The site on this HTH cro/C1-type domain-containing protein posed a mixed chemical problem. Its helices exposed aromatic and aliphatic side chains among glutamates and lysines, and an adjoining turn offered backbone groups for hydrogen bonding. A binder had to cover the nonpolar surface while accommodating the charges around it.

The target sequence was: MKSLKQFKEEQMKDADFVKEYEDIQPELDVIRAIVEARTSQNMTQKELAERTGINQADISKLENGTRNPSVNLLKRLAEGMGMALKIEFVPKQNI

The starting nanobody (VHH) was: EVQLVESGGGLVQPGGSLRLSCAASGFPFGLFIMYWVRQAPGKGLEWVSEISGKSGATKYPDSVKGRFTISRDNAKNTLYLQMNSLRPEDTAVYYCAKFNILSPDGSGDYRGQGTLVTVSS

In silico complex, binder last:
Amino acid sequence: MKSLKQFKEEQMKDADFVKEYEDIQPELDVIRAIVEARTSQNMTQKELAERTGINQADISKLENGTRNPSVNLLKRLAEGMGMALKIEFVPKQNI
Amino acid sequence: EVQLVESGGGLVQPGGSLRLSCAASGFPFGLFIMYWVRQAPGKGLEWVSEISGKSGATKYPDSVKGRFTISRDNAKNTLYLQMNSLRPEDTAVYYCAKFNILSPDGSGDYRGQGTLVTVSS
């Protein structure tokens, strides 16, 4: 049987696994930003849905990671929250 | 806040079946690779299965391959483990887990309280 530590070490050698892990990080950052923006405005998902015309179930799927947001969706969310949308690309820290 | 709550454990005879559930909240469940791990009495944590968030790809150690099936329902934020052909050596507390594999010291790792599975005649 493999220990948890040994399993984790083997996962880091699996190129497909590492790629999936790295690929989800920007999506997590977007979701975190959306949730923080909505909650900073003291809005529920229902209130945001009412202000944007976006189905509440779709907002929930977005915040749960089930739906990938388009730029158009991000623009509508920002408008409904009374916020500006700014997107930045930054250099990778590991070179 | 991250919460993981396992259920479905119990006493079962060898050769029997159980289905475990894990209710997840506080994070974007659909993006995360999710795991089942277990801890037998007096032993360390052992990996039992893995399921990708997007692709649904699954992995199993040889000890459970063909007997256990991990699945997920991202709309319900729920992870499942179907355990068939159970053996006494499968007796353990089973945990639903979310790992940060880039942190070998366990920083950013989460697991629930566990659910006890006892396989005994």

All structures and outcomes were computed from models of the interface, and none was measured. Numbering is sequential along each chain, without an antibody scheme. Changed residues are always the nanobody's, and the starting design served as the first lead.

Trial 1 changed Lys54 to Tyr in CDR2 and Gly108 to Ser in CDR3. Lys54 had formed a salt bridge with target Glu27, whereas Gly108 had no steady partner. Predicted binding was reduced. No reliable pose emerged, plausibly because a neutral ring could not replace the charge pair.

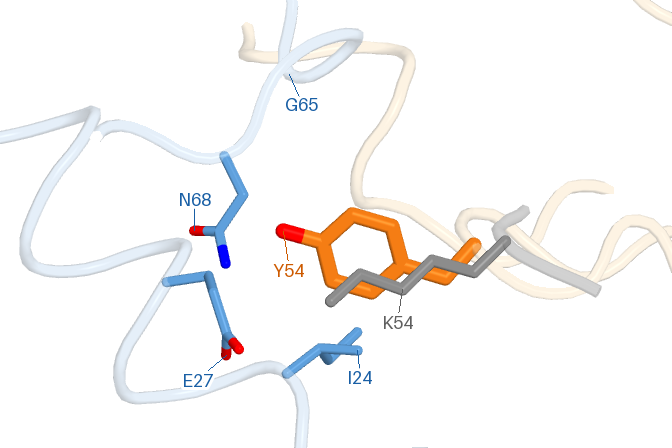
Lys54 to Tyr near target Glu27 and Asn68, with the old side chain gray, the new one orange and target residues blue. These views use one predicted model apiece and draw its polar contacts as dashes; the text counts only contacts that most of the models share.

Trial 2 combined Leu31 to Pro and Tyr35 to Met in CDR1 with Glu50 to Val and Lys59 to Gln in CDR2. Leu31 had lain against target Glu27, Leu28, Ile31 and Gly65. Tyr35 and Glu50 had met target Phe7, Glu50 and Lys59 had hydrogen-bonded to target Gln11, and Lys59 had paired with target Asp14. The modelled interface deteriorated. Placement became uncertain, and the lost polar partners were one possible cause.

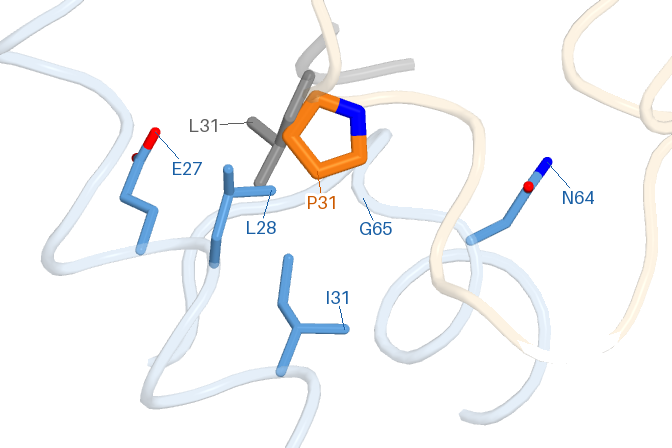
Leu31 to Pro beside target Glu27, Leu28 and Ile31.

Trial 3 changed Leu31 to Phe, Ile33 to Arg, Phe99 to Tyr and Ile101 to Tyr. In CDR1, Leu31 had covered target Leu28 and Ile33 had touched target Phe17. In CDR3, Phe99 had met target Leu4 and Lys8, while Ile101 had nestled among target Met12, Phe17 and Tyr21. The variant was less likely to bind, by the model. Its pose was unresolved, perhaps because larger or more polar groups fitted these nonpolar contacts poorly.

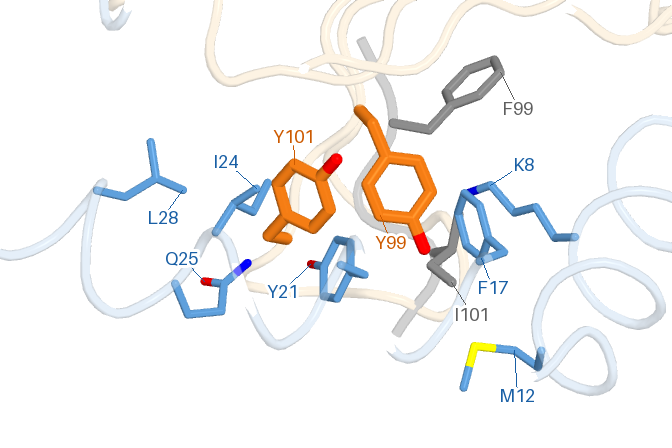
Ile101 to Tyr and Phe99 to Tyr, overlaid on the earlier pose near target Lys8, Phe17 and Tyr21.

Trial 4 changed Pro28 to Tyr, Phe29 to Met and Ile33 to Val in CDR1, and Gly106 to Pro in CDR3. Pro28 had rested on target Ile31 and Asn64, and the Phe29 backbone had hydrogen-bonded to that asparagine. Ile33 had met target Phe17, and Gly106 had grazed target Lys8. Predicted binding fell, and no dependable pose remained. Removing the rigid Pro28 may have loosened the backbone facing target Asn64.

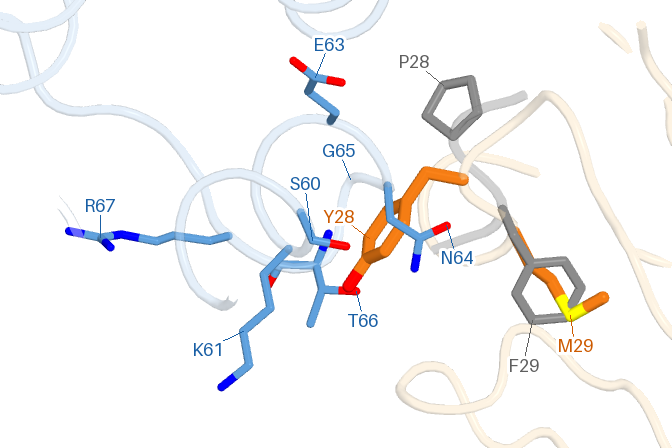
Pro28 to Tyr and Phe29 to Met, overlaid on the earlier pose near target Glu63, Asn64 and Gly65.

Trial 5 paired Leu31 to Lys with Asn100 to Phe in CDR3. The leucine had covered target Leu28 and Ile31, and the asparagine had hydrogen-bonded to target Tyr21. The modelled interface worsened. The nanobody could not be placed reliably, and either a charge on nonpolar surface or the lost hydrogen bond could have been responsible.

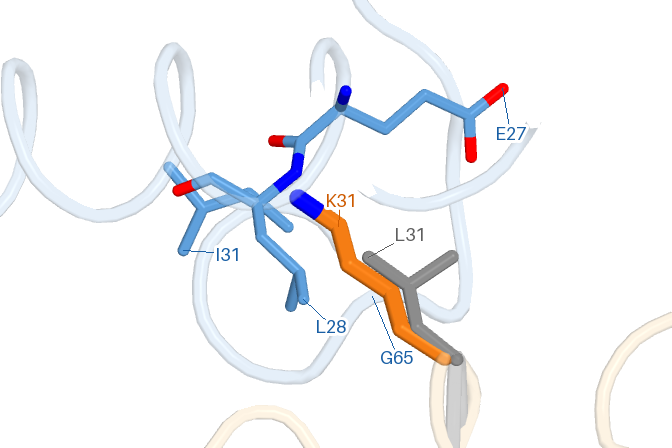
Leu31 to Lys, overlaid on the earlier pose near target Glu27, Leu28 and Ile31.

Trial 6 changed Lys54 to Arg and Asn100 to Asp, residues that had paired with target Glu27 and Tyr21, respectively. Predicted binding was improved, and this variant became the current lead. Arg54 kept the salt bridge, hydrogen-bonded to the backbone of target Gly65 and lay against target Asn68. Asp100 made a backbone hydrogen bond with target Lys8, and binder Leu102 reached target Gln25, although binder Lys59 lost its bond to target Gln11. Arginine's broad guanidinium probably linked helix and turn, and aspartate may have suited the nearby lysine, but neither change was tested alone.

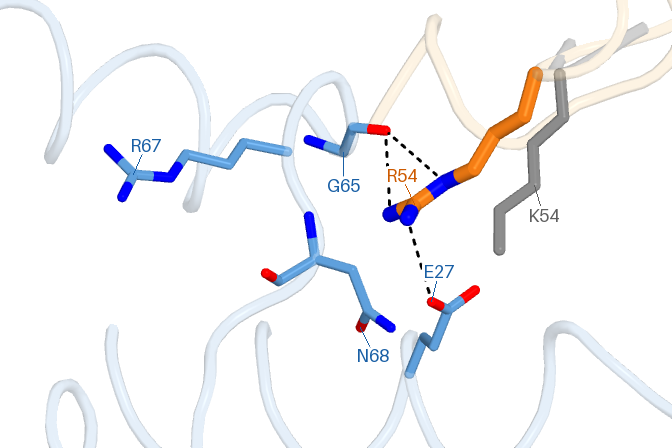
Lys54 to Arg among target Glu27, Gly65, Arg67 and Asn68.

Trial 7 changed Leu31 to Phe, Gly53 to Tyr, Phe99 to Ala and Asp109 to Trp. Leu31 had covered the patch around target Leu28, and the backbone of Gly53 in CDR2 had bonded to target Glu20. Phe99 had contacted target Leu4, Phe7 and Lys8, and Asp109 in CDR3 had formed a salt bridge with that lysine. The modelled interface deteriorated sharply. No clear pose survived, possibly reflecting both crowding and lost contacts around target Lys8.

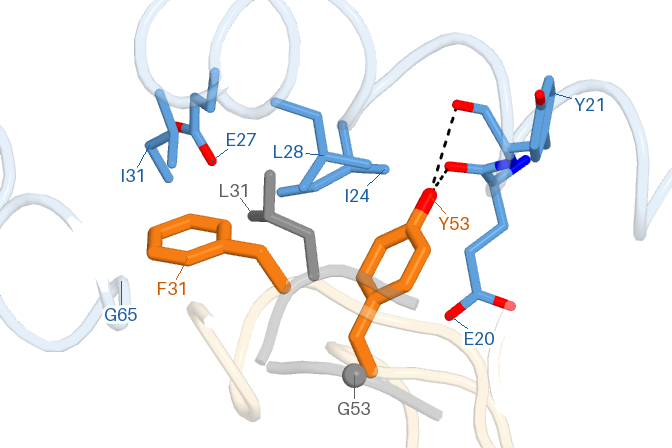
Leu31 to Phe and Gly53 to Tyr near target Glu20, Ile24 and Leu28.

Trial 8 changed Phe29 to Tyr and Arg54 to Phe. Phe29 had only brushed target Asn64 in the current lead, while Arg54 had engaged target Glu27, Gly65 and Asn68. Binding became less likely, by the model. Tyr29 remained marginal, Phe54 merely skimmed target Gly65 and Asn68, and binder Tyr35 left target Phe7. Losing arginine's salt bridge and hydrogen bond was the likeliest cause, apparently outweighing a new pairing of binder Lys59 with target Asp16.

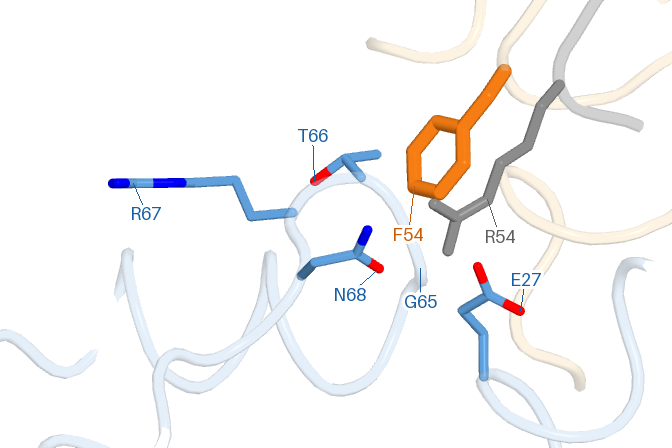
Arg54 to Phe beside target Glu27, Gly65 and Asn68.

Trial 9 changed Phe99 to Asn and Asp100 to Glu. The ring had sat against target Leu4, Phe7 and Lys8, and the Asp100 backbone had bonded to that lysine. Predicted binding was essentially unchanged, so the current lead stood. Asn99 hydrogen-bonded to target Lys8 and Gln11 and touched target Phe17, while Glu100 kept the backbone bond. Binder Tyr35, Val37 and Leu45 gained contacts with target Leu4, which, together with the new hydrogen bonds, may have offset the missing ring.

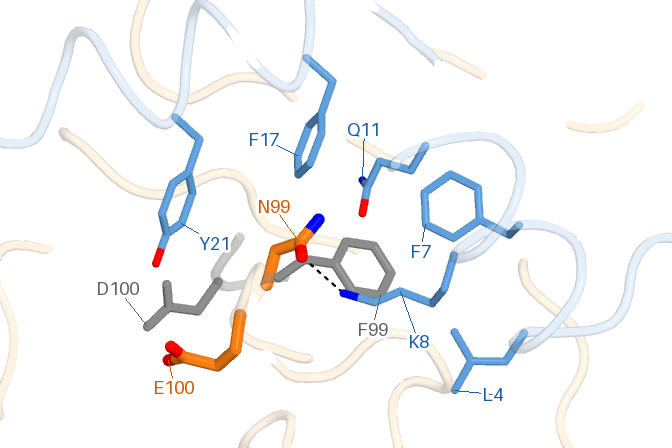
Phe99 to Asn and Asp100 to Glu near target Lys8, Gln11 and Phe17.

Trial 10 combined Arg54 to Phe with Phe99 to Met, replacing the partner of target Glu27 and the ring against target Leu4, Phe7 and Lys8. Predicted binding declined, and the pose was indeterminate. The result fitted a preference for positive charge at position 54, although methionine's share was unknown.

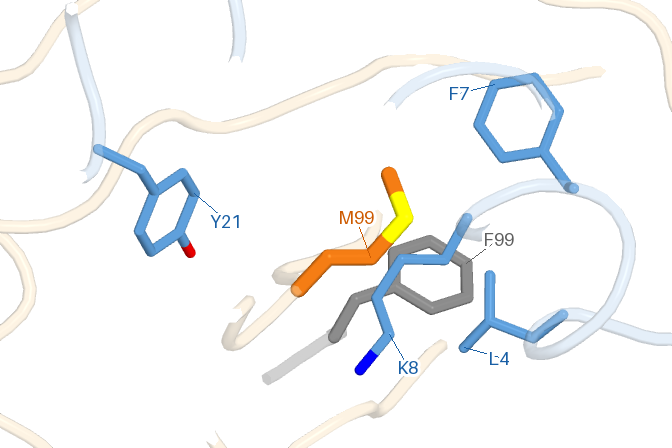
Phe99 to Met among target Leu4, Phe7, Lys8 and Tyr21.

Trial 11 changed Pro28 to Val, Arg54 to Ala, Lys59 to Val and Phe99 to Glu. Pro28 had touched target Leu28, Ile31 and Asn64, the basic residues had paired with target Glu27 and Asp14, and Phe99 had covered target Leu4 and Phe7. The variant was far less likely to bind, by the model, and had no settled position. Removing salt bridges while adding a carboxylate beside nonpolar residues probably compounded the cost.

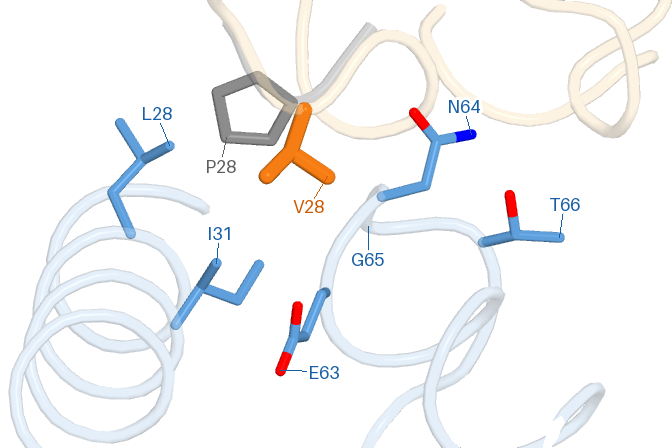
Pro28 to Val, overlaid on the earlier pose near target Leu28, Ile31 and Asn64.

Trial 12 changed only Leu102 to Phe, at a CDR3 position that had contacted target Gln25. The modelled interface was about as good as before, and the change was not retained. The ring also reached target Tyr21 and Glu22, but the contacts did not explain why this wider coverage brought no gain.

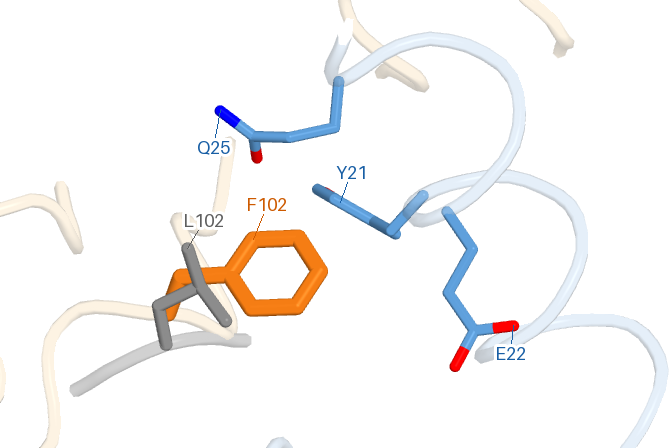
Leu102 to Phe beside target Tyr21, Glu22 and Gln25.

Trial 13 changed only Leu31 to Ala. The leucine had pressed against target Ile24, Glu27, Leu28, Ile31 and Gly65. The modelled interface improved, making this the current lead. Alanine made only glancing contacts, but binder Ile33, Tyr35 and Gln39 now reached target Ile24, Tyr21 and Met1, respectively. Meanwhile, binder Tyr35 left target Phe7, and binder Ser52 lost its bond to target Glu20. The smaller side chain may have let the nanobody settle more favorably, so a residue with extensive contacts was not necessarily a helpful one.

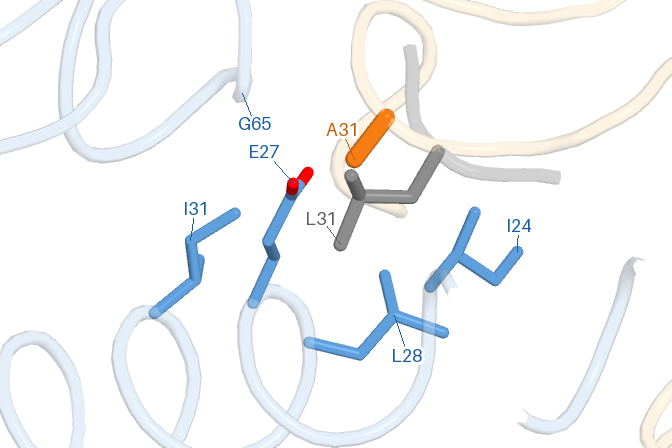
Leu31 to Ala near target Ile24, Leu28 and Ile31.

Trial 14 changed Gly30 to Tyr in CDR1, and Ser103 to Thr, Asp105 to Gly and Tyr110 to Trp in CDR3. The Gly30 and Ser103 backbones had bonded to target Asn64 and Lys8, while Asp105 and Tyr110 had grazed target Lys5 and Leu4, respectively. Predicted binding was greatly reduced. No trustworthy pose remained, perhaps because a ring at position 30 obstructed the close approach of the two backbones.

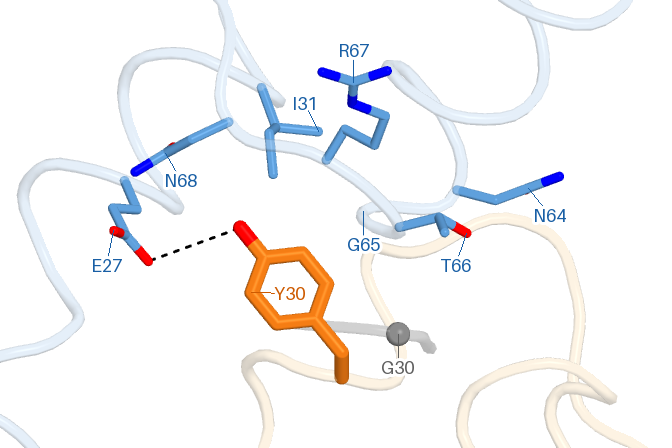
Gly30 to Tyr beside target Asn64, Gly65 and Thr66.

Trial 15 changed Ile33 to Pro, Leu102 to Phe, Gly106 to Tyr and Ser107 to Tyr. Ile33 had contacted target Glu20, Tyr21 and Ile24, Leu102 had met target Gln25, and the other two CDR3 residues had lacked steady partners. The variant was more likely to bind, by the model, and became the current lead.

Pro33 stayed against target Glu20 and Tyr21, and Phe102 spread over target Val18, Tyr21, Glu22 and Gln25. Tyr106 reached target Arg32, Tyr107 covered target Leu28, and binder Ser103 gained a hydrogen bond to target Gln25. The rings plausibly extended CDR3's hold along the helix. No single change could be credited, and Phe102 alone had made no clear difference in an earlier lead.

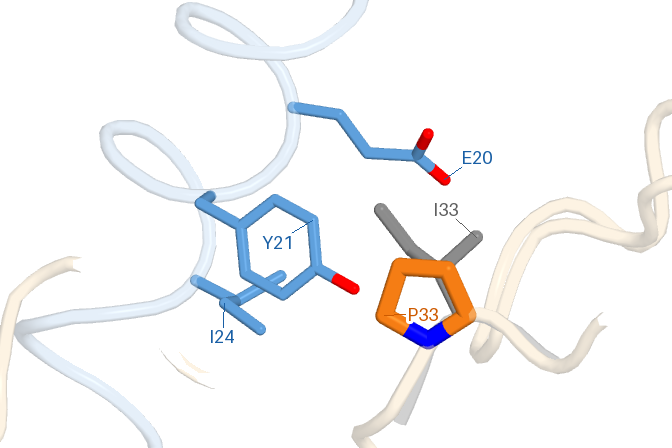
Ile33 to Pro near target Glu20, Tyr21 and Ile24.

Trial 16 changed Phe29 to Asp, Asp100 to Ile, Tyr106 to Lys and Tyr110 to Phe. The backbones of the first two had bonded to target Asn64 and Lys8, Tyr106 had rested on target Arg32, and Tyr110 had brushed target Leu4. The modelled interface deteriorated severely, leaving the pose undefined. Lysine may have been repelled by target Arg32, while the acid near target Lys8 was also gone.

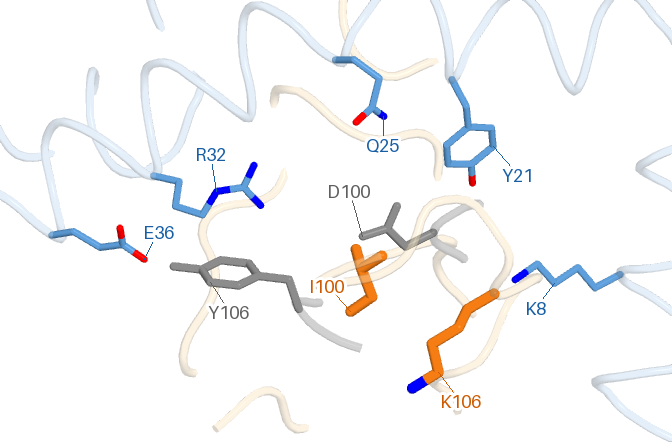
Asp100 to Ile and Tyr106 to Lys, overlaid on the earlier pose near target Lys8, Arg32 and Glu36.

Trial 17 changed Phe27 to Leu, Gly30 to Glu, Phe99 to Val and Phe102 to Leu. In CDR1, Phe27 had skimmed target Asn64 and Gly30 had bonded to its backbone. The CDR3 rings had covered the patches around target Phe7 and Tyr21. Predicted binding dropped steeply. The complex was too uncertain to interpret, but reduced nonpolar coverage and the loss of glycine's backbone freedom were plausible causes.

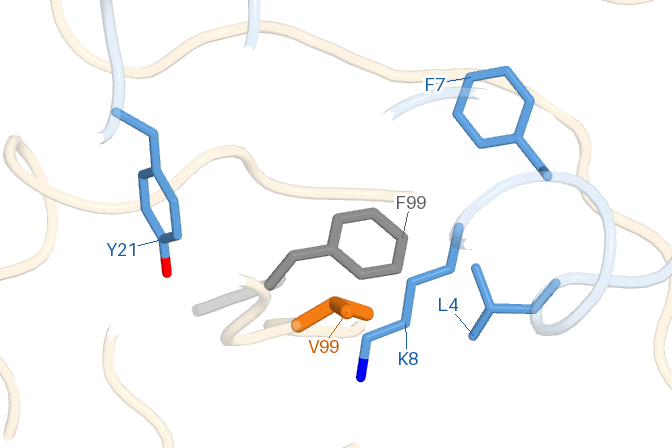
Phe99 to Val among target Leu4, Phe7, Lys8 and Tyr21.

Trial 18 changed Asp100 to Asn and Tyr107 to Ser, restoring two starting residues. Asp100 had bonded through its backbone to target Lys8, and Tyr107 had covered target Leu28. Binding became much less likely, by the model, and no firm pose was found. Both restored residues had been compatible with the starting pose, so the altered loop may have come to depend on the charge, the ring or both.

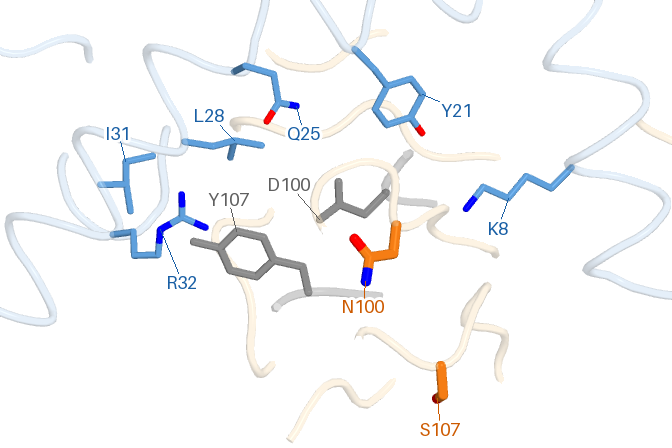
Asp100 to Asn and Tyr107 to Ser, overlaid on the earlier pose near target Lys8, Tyr21 and Leu28.

Trial 19 changed Pro28 to Leu and Phe99 to Val. Pro28 had rested on target Ile31 and Asn64, and Phe99 on target Leu4, Phe7 and Lys8. The modelled interface was far poorer, with no reliable placement. Leucine may have relaxed CDR1, and valine probably offered neither phenylalanine's reach nor asparagine's hydrogen bonds.

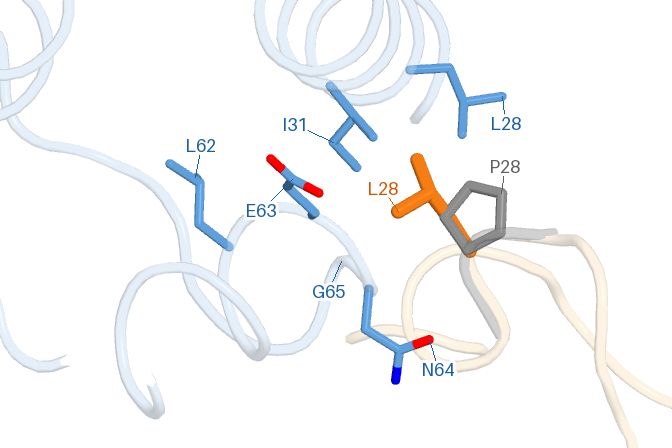
Pro28 to Leu, overlaid on the earlier pose near target Leu28, Ile31 and Asn64.

The best design was the one from trial 15, with predicted binding far better than at the start and a moderately confident modelled interface. It carried Leu31 to Ala, Ile33 to Pro, Lys54 to Arg, Asn100 to Asp, Leu102 to Phe, Gly106 to Tyr and Ser107 to Tyr.

Its sequence was: EVQLVESGGGLVQPGGSLRLSCAASGFPFGAFPMYWVRQAPGKGLEWVSEISGRSGATKYPDSVKGRFTISRDNAKNTLYLQMNSLRPEDTAVYYCAKFDIFSPDYYGDYRGQGTLVTVSS

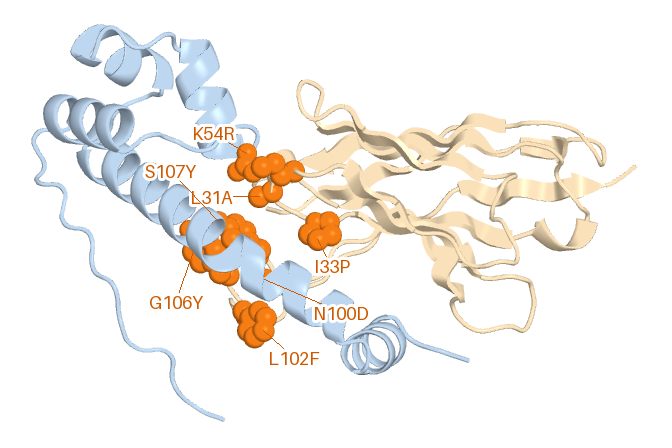
The final complex, with the target pale blue, the binder pale orange and side chains that differ from the start as orange spheres.

The predictions favored a compact CDR1, with Pro28 and Gly30 presenting backbone to target Asn64 and a small residue at position 31. In CDR2 they favored a positive side chain at position 54 facing target Glu27, with arginine also reaching the adjoining turn. Framework Val37, Leu45 and Trp47 covered target Leu4 and Phe7 but were never varied.

CDR3 carried much of the modelled interface. The favored arrangement placed acidic residues at positions 100 and 109 near target Lys8, nonpolar Ile101 and Phe102 around target Tyr21, and tyrosines at 106 and 107 against target Arg32 and Leu28, accompanied by Pro33 in CDR1. Position 99 accommodated phenylalanine, or asparagine when paired with Glu100. The predictions disfavored bulk at positions 30 and 31, replacement of Pro28, a neutral residue at 54 and nonpolar residues at 100, although most of that evidence came from combined changes.